The target is an NrtR DNA-binding winged helix domain-containing protein from Actinomycetes, with this sequence: MADVPALPYGHEEIIQLAVATLRADYTLRPDPAGLLPEPFTLRDLQLLHEGVAGVPLPRDTFRRAMEPLLRATGEMVQGAVGKPARLFYRSS

The starting binder is an antibody Fv, numbered sequentially along each chain: VH: EVQLQQSGAELVRPGALVKLSCKASGFTITRHFMHWVKQRPEQGLEWIGRILPNRREIIYDPKFQGKASITADTSSNTAYLQLSSLTSEDTAVYYCARLSPKKDSPGFAYWGQGTSVTVSS VL: DIQMTQSPASLSVSVGETVTITCRASENIDKQLAWYQQKQGKSPQLLVYAASKLADGVPSRFSGSGSGTQYSLKINSLQSEDFGNYYCQHNYGYSSRTFGGGTKLEIK

The predicted pose of the binder on its target:
Amino acid sequence: MADVPALPYGHEEIIQLAVATLRADYTLRPDPAGLLPEPFTLRDLQLLHEGVAGVPLPRDTFRRAMEPLLRATGEMVQGAVGKPARLFYRSS
Amino acid sequence: EVQLQQSGAELVRPGALVKLSCKASGFTITRHFMHWVKQRPEQGLEWIGRILPNRREIIYDPKFQGKASITADTSSNTAYLQLSSLTSEDTAVYYCARLSPKKDSPGFAYWGQGTSVTVSS
Amino acid sequence: DIQMTQSPASLSVSVGETVTITCRASENIDKQLAWYQQKQGKSPQLLVYAASKLADGVPSRFSGSGSGTQYSLKINSLQSEDFGNYYCQHNYGYSSRTFGGGTKLEIK
């Protein structure tokens, strides 16, 4: 009888893999799980992605990575301090 | 195919209230801005306002604050324009409209057929 | 609030002529401008968006141009079906989407 049971580590390892997969997906695509109601601003998106990452993200780097993957609605809303903010759909 | 079907013509008295409808097909209004436009006889176009049902965001042109009320019912895929305290100035054709899906500053590519409202004493 | 001044208010021209309609915004609208055609008894139809891009199905004799506060719609070789009303509209910002006063294009 020499088997080492893997059972004590199975749930923790599955959870850690799920978290890592989620975080990896969120580095690649804007809101791939569809958590934001569409349409949304870049600020809405960045706050969500920071929540998933668990850390602040650099604003300009985030914009450059994500904005090309989004589709603009052609509409704006009142943003921070009253400045206009563009609204986007995520791409499918 | 995107279509906007508006309710029928209205003949109403001054001081009354009217509610116009715009039923969408070919898309779900929940995540699109639905716009309203007024055109008085032999006159130009005036933007009234817009609604985004998903974010409950409604904006009116200042000229229509207090006159117009824009709502939407996502279960019936219908936007509404209510006009209150009607006067002869409210006699017009009212259009609903939606932007095209173009990426660069799109215009209104989709229009309803218009609803004629006549305010008669 | 951004005002749109459209000129001329009316034109009387012949088939085959070239027409230019202008639209001036009270402030920079950064090419956030559309042009519409409206025939008697019909809904408006989009001709141009983003100042210079033709909407789908619009004949190439139509063209839009401009930047900043000054914009134009040009119609080359006018056809009989081109007579009607024309409107510009800004779509800059979020609080208003003002139309120009319109131009009536008549056959003469």

The site is built mostly of loops and strands. The heavy chain meets an acidic patch at the target's Glu38 and Asp44, the light chain lies along its strand from Met76 to Gln78, and both converge on its Glu75. All structures and binding effects here are predicted by a model, and none comes from an experiment. Each step starts from the running best and is compared with it.

## Step 1: Light-chain Tyr92

We begin by changing light-chain tyrosine 92 to leucine. This CDR-L3 tyrosine has no lasting contact with the target. The change is predicted to be damaging, and the model can no longer place the antibody with confidence. Direct contacts do not explain this, though the ring may support the loop from within.

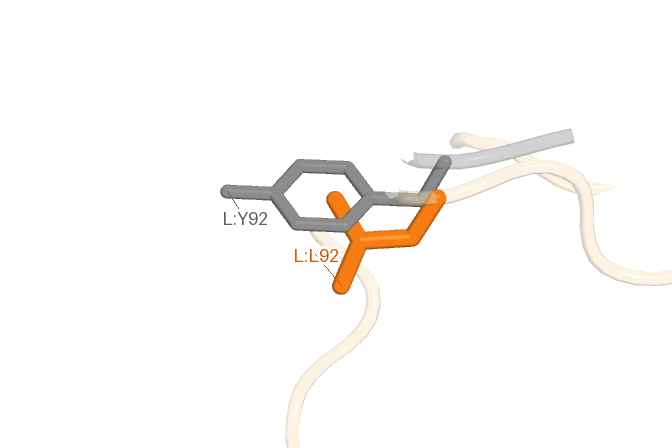
Light-chain tyrosine 92 to leucine, with the old side chain gray and the new one orange; target residues, blue in these close-ups, are too distant to appear. In every panel, a dashed line is a polar contact in that particular model; the text counts only contacts that most of the models share.

## Step 2: Heavy-chain Asn54 and Leu99

Two heavy-chain changes come together: asparagine 54 to leucine and leucine 99 to arginine. Asn54, in CDR-H2, rests against the target's Glu38 and hydrogen-bonds to its backbone. Leu99, in CDR-H3, lies against the target's Gly74 and Glu75.

The result is a large predicted loss, with no reliable pose. Leucine cannot make the side-chain hydrogen bond and arginine may be too long for its space, but we cannot separate their effects.

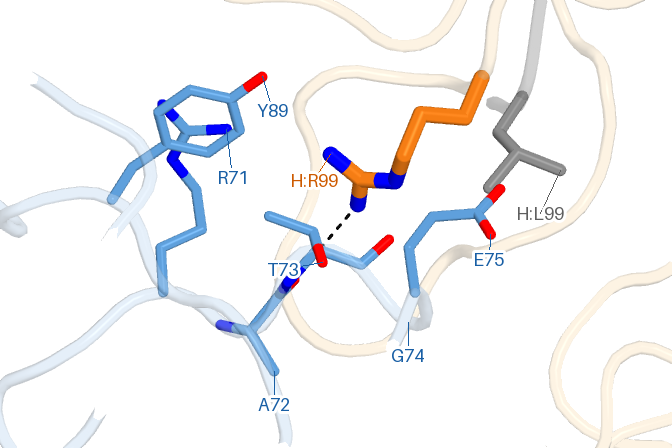
Heavy-chain leucine 99 to arginine, beside the target's Arg71 through Glu75 and Tyr89.

## Step 3: Light-chain Tyr94

Next is light-chain tyrosine 94 to phenylalanine. This CDR-L3 residue covers the target's Met76, Val77, Gln78 and Pro84, and hydrogen-bonds to the backbone of Gly82.

The change is predicted to be tolerated, with no clear gain, so tyrosine stays. Phenylalanine loses the hydrogen bond and keeps the packing, which suggests that the ring matters more than its hydroxyl.

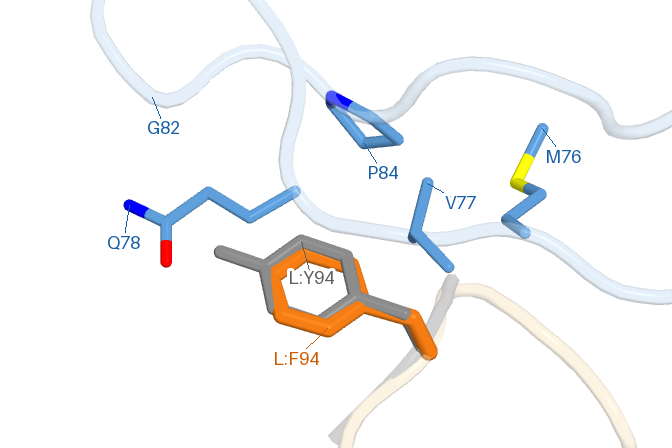
Light-chain tyrosine 94 to phenylalanine, with the target's Met76, Val77, Gln78, Gly82 and Pro84.

## Step 4: Heavy-chain Arg50

Now we take heavy-chain arginine 50 to leucine. From CDR-H2, the arginine forms a salt bridge with the target's Glu75 and a hydrogen bond to the Met76 backbone.

The calculation disfavors this, and the pose becomes uncertain. Leucine offers neither charge nor a side-chain donor, so it probably leaves both target groups short of a partner.

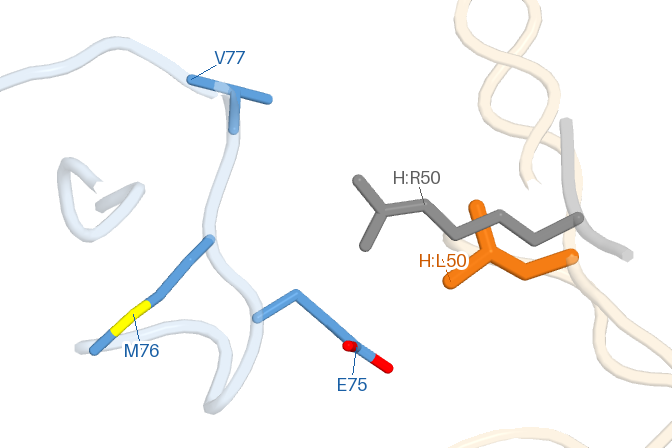
Heavy-chain arginine 50 to leucine, facing the target's Glu75, Met76 and Val77.

## Step 5: Heavy-chain Leu99

Here the change is heavy-chain leucine 99 to valine, at the position that lies against the target's Gly74 and Glu75. It is expected to enhance affinity, and this design becomes the running best.

Valine keeps only the Glu75 contact, but farther along CDR-H3, Lys103 now leans on the target's Arg71, while Asp104 meets the target's Ala72 through packing and a backbone-to-backbone hydrogen bond. The shorter side chain may let the loop settle closer.

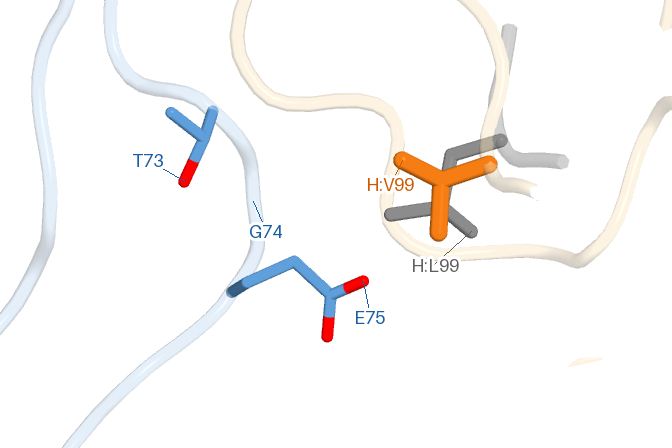
Heavy-chain leucine 99 to valine, next to the target's Thr73, Gly74 and Glu75.

## Step 6: Heavy-chain Pro106

Staying in CDR-H3, we change heavy-chain proline 106 to histidine. The proline sits against the target's Gly74.

This is a predicted loss. Histidine only grazes Gly74, and although heavy-chain Glu57 picks up the target's Val77, heavy-chain Asp104 no longer packs against its Ala72. Proline restricts the backbone, which may help hold this loop in shape.

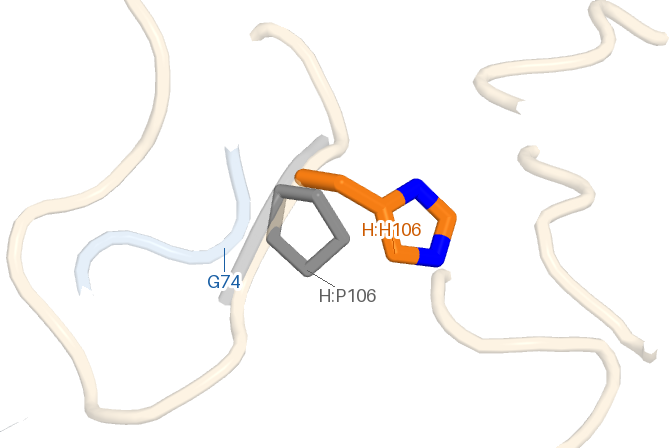
Heavy-chain proline 106 to histidine, near the target's Gly74.

## Step 7: Heavy-chain Pro106 again

Another option at this contact with the target's Gly74 is heavy-chain proline 106 to valine. The change is expected to reduce affinity.

Valine keeps the Gly74 contact, yet heavy-chain Lys103 and Asp104 lose their hold on the target's Arg71 and Ala72. A similar size is apparently not enough, which again points to proline's backbone constraint.

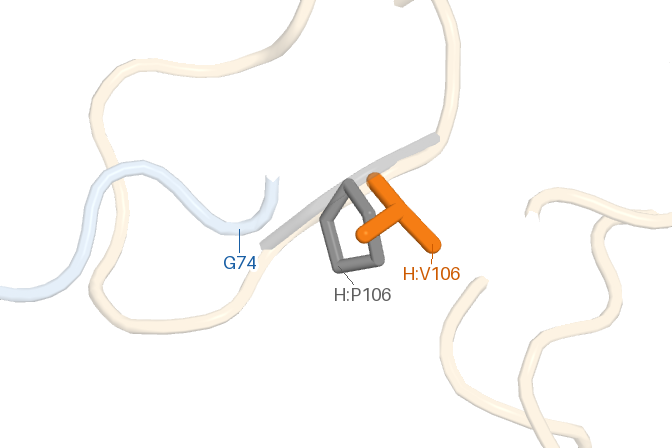
Heavy-chain proline 106 to valine, beside the target's Gly74.

## Step 8: Light-chain Gly93

We return to CDR-L3 with light-chain glycine 93 to leucine. The glycine just brushes the target's Met76 and Pro84.

The change is disfavored by the calculation. Leucine finds no stable contact, and neighboring light-chain Tyr94 gains a hydrogen bond to the target's Gln78 but comes off its Pro84. Glycine's small size or flexibility may be what seats that ring.

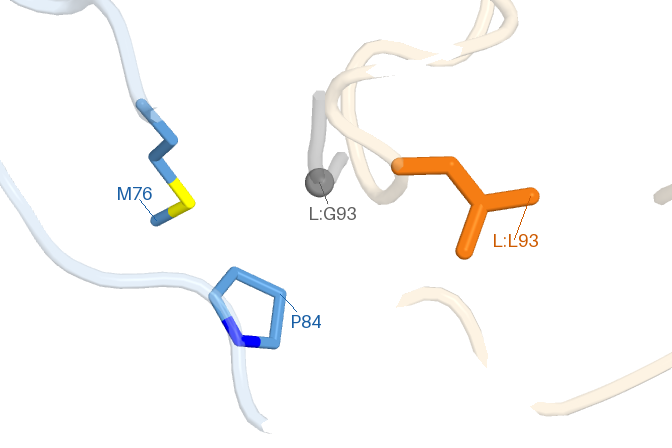
Light-chain glycine 93 to leucine, with the target's Met76 and Pro84.

## Step 9: Heavy-chain Pro101 and Asp104

This step pairs heavy-chain proline 101 to arginine with heavy-chain aspartate 104 to tyrosine. Pro101 lightly touches the target's Arg71. Asp104 has its contacts with the target's Ala72 and a salt bridge to Arg86.

Together they are predicted to be severely damaging. The new arginine puts positive charge near Arg71, and the tyrosine merely lies against Arg86. Heavy-chain Arg55 and Lys103 also lose their packing against the target's Leu87 and Arg71, respectively. Repulsion and the missing salt bridge are both plausible causes.

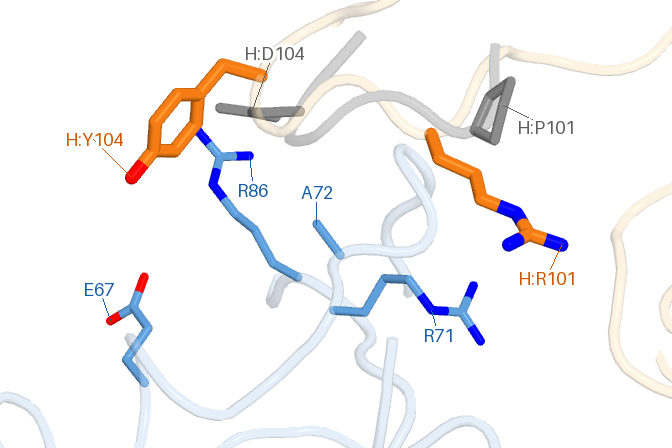
Heavy-chain proline 101 to arginine and aspartate 104 to tyrosine, with the old binder overlaid on the new pose, near the target's Glu67, Arg71, Ala72 and Arg86.

## Step 10: Heavy-chain Phe33

In CDR-H1, we change heavy-chain phenylalanine 33 to valine. The ring contacts the target's Glu75 and Leu87.

We get a predicted gain and carry it forward. Valine touches only Glu75, while heavy-chain Arg55 and Glu57 both gain packing against the target's Val77. Removing the bulky ring may give CDR-H2 room to approach the strand.

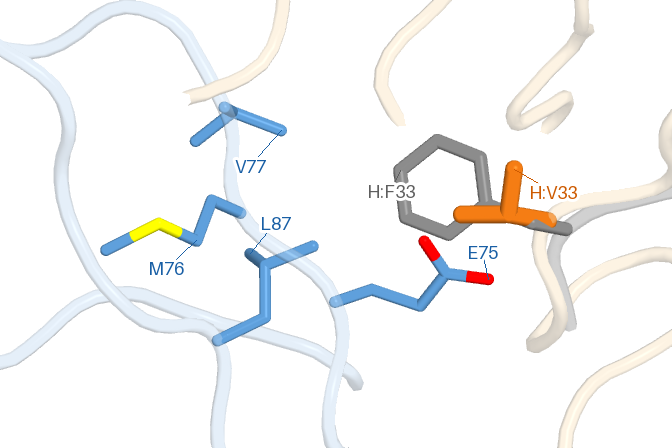
Heavy-chain phenylalanine 33 to valine, with the target's Glu75, Met76, Val77 and Leu87.

## Step 11: Heavy-chain Asn54 and Pro106

Now heavy-chain asparagine 54 to isoleucine comes with heavy-chain proline 106 to leucine. The asparagine hydrogen-bonds to the backbone of the target's Glu38, and the proline rests on its Gly74.

The pair is expected to reduce affinity sharply, and no dependable pose emerges. Losing either the hydrogen bond or the loop constraint could be responsible.

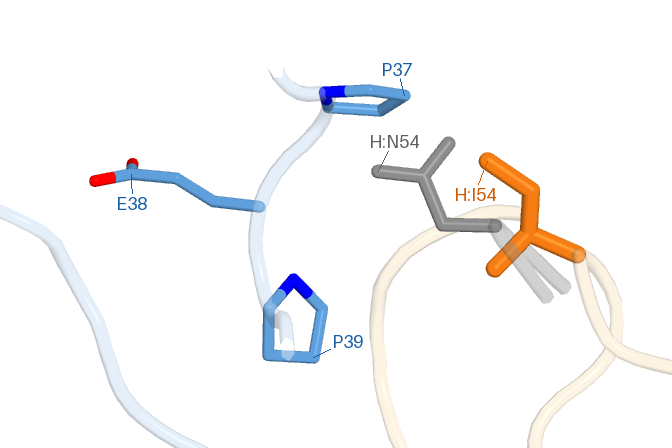
Heavy-chain asparagine 54 to isoleucine, beside the target's Pro37, Glu38 and Pro39.

## Step 12: Heavy-chain Ser105

We try heavy-chain serine 105 to arginine, where CDR-H3 skims the target's Thr73 and Gly74. The predicted effect is about neutral, and serine stays. Arginine makes only a glancing contact with Gly74, so the side chain probably points away from the interface.

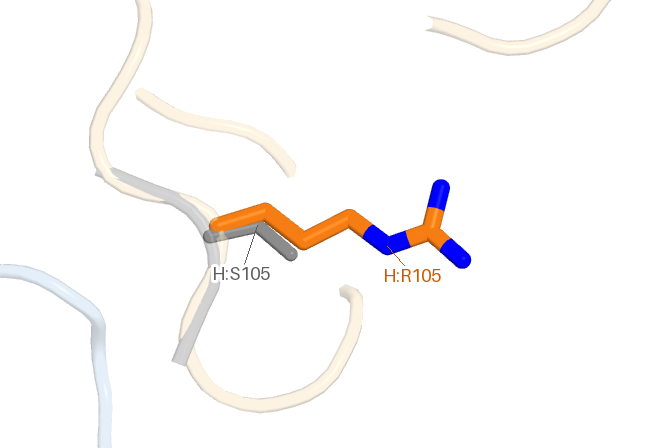
Heavy-chain serine 105 to arginine, with no target residue near enough to draw.

## Step 13: Heavy-chain Arg31 and Pro101

Here we combine heavy-chain arginine 31 to lysine and heavy-chain proline 101 to asparagine. Arg31, in CDR-H1, forms a salt bridge with the target's Glu38 and meets its Tyr89 through packing and a backbone hydrogen bond. Pro101 by now has a backbone hydrogen bond to the target's Arg71.

The pair is predicted to be advantageous and gives us a new running best. The salt bridge and both hydrogen bonds survive, while the packing on Tyr89 goes, as does that of heavy-chain Glu57 on the target's Val77. These contacts do not explain the gain, and neither change can claim it alone.

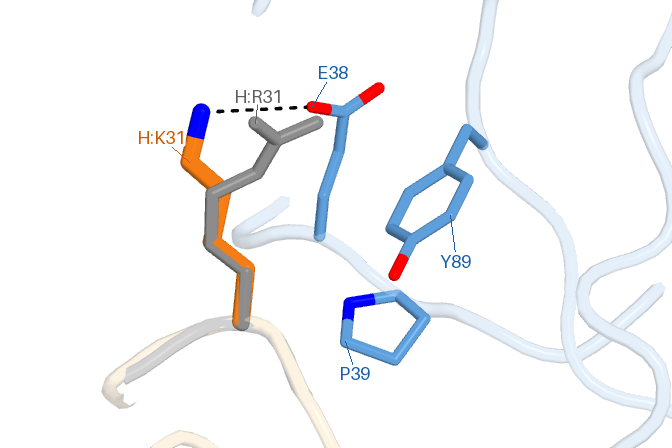
Heavy-chain arginine 31 to lysine, with the target's Glu38, Pro39 and Tyr89.

## Step 14: Heavy-chain Pro106 revisited

On this new background, we repeat heavy-chain proline 106 to histidine. The proline still sits against the target's Gly74.

The calculation again disfavors the change. Histidine keeps the Gly74 contact this time, so contacts alone do not account for the loss, though a less constrained loop might.

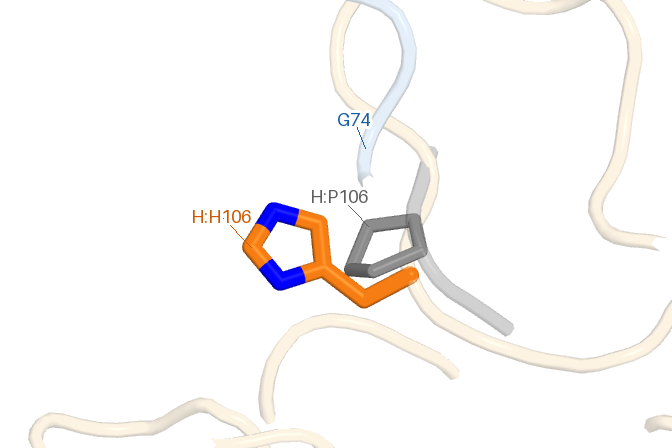
Heavy-chain proline 106 to histidine, against the target's Gly74.

## Step 15: Heavy-chain Arg55

Next comes heavy-chain arginine 55 to serine. This CDR-H2 arginine lies along the target's Val77 and Leu87 and forms a salt bridge with Asp44.

The predicted loss is large. Serine makes no persistent contact, and the return of heavy-chain Glu57 to the target's Val77 does not compensate. Arginine likely serves twice here, with a long stem for the hydrophobic surface and a charged tip for the acid.

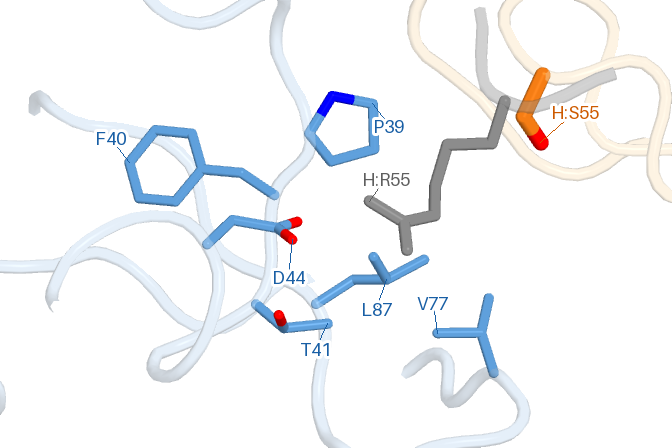
Heavy-chain arginine 55 to serine, among the target's Pro39, Phe40, Thr41, Asp44, Val77 and Leu87.

## Step 16: Light-chain Arg97

We change light-chain arginine 97 to tyrosine. From CDR-L3, the arginine forms a salt bridge with the target's Glu75 and hydrogen-bonds to the Gly74 backbone.

Predicted affinity is essentially unchanged, and arginine stays. Tyrosine hydrogen-bonds to Glu75, which may suffice while heavy-chain Arg50 supplies the countercharge.

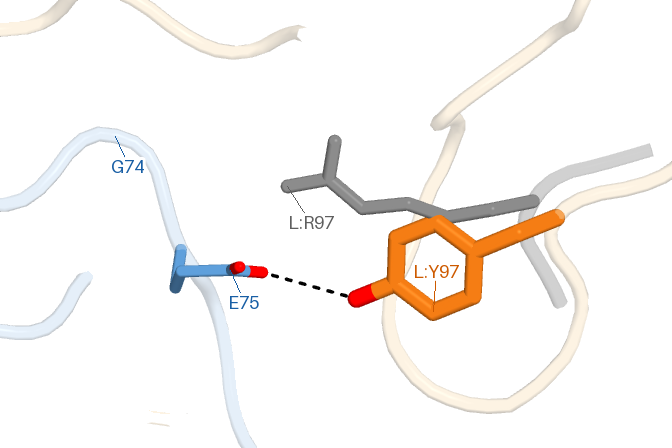
Light-chain arginine 97 to tyrosine, with the target's Gly74 and Glu75.

## What the target wants

The best design overall comes from step 13 and carries heavy-chain Lys31, Val33, Val99 and Asn101. It has a confidently modelled interface and is predicted to bind far better than the starting antibody.

Its sequences are: VH: EVQLQQSGAELVRPGALVKLSCKASGFTITKHVMHWVKQRPEQGLEWIGRILPNRREIIYDPKFQGKASITADTSSNTAYLQLSSLTSEDTAVYYCARVSNKKDSPGFAYWGQGTSVTVSS VL: DIQMTQSPASLSVSVGETVTITCRASENIDKQLAWYQQKQGKSPQLLVYAASKLADGVPSRFSGSGSGTQYSLKINSLQSEDFGNYYCQHNYGYSSRTFGGGTKLEIK

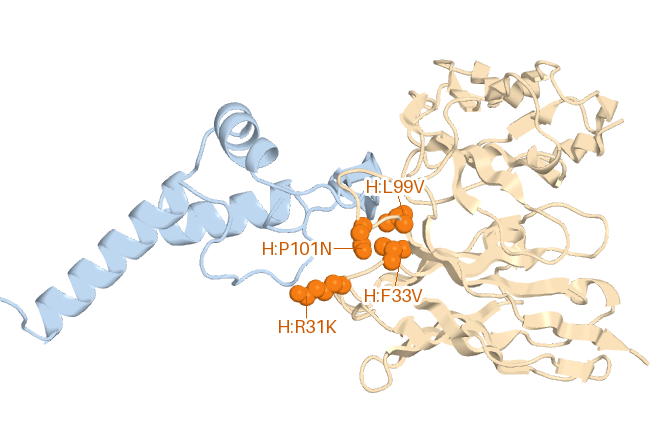
The whole final complex, with the target pale blue, the binder pale orange and the side chains that differ from the start as orange spheres.

The predictions favor positive partners for the target's acids: heavy-chain Arg50 for Glu75, Arg55 for Asp44, and Lys31 for Glu38. Around Glu75 they prefer compact valines at heavy-chain 33 and 99, and accept a neutral donor at light-chain 97. The target's surface at Met76 and Pro84 suits an aromatic ring at light-chain 94, with glycine before it and Tyr92 retained.

Against the target's Gly74, they favor heavy-chain Pro106 over every replacement tried. Keeping heavy-chain Asn54 for the Glu38 backbone and Asp104 for Arg86 also looks prudent, though these were changed only in pairs. The calculations argue against stripping the charge from heavy-chain 50 or 55 and, less certainly, against adding positive charge beside the target's Arg71.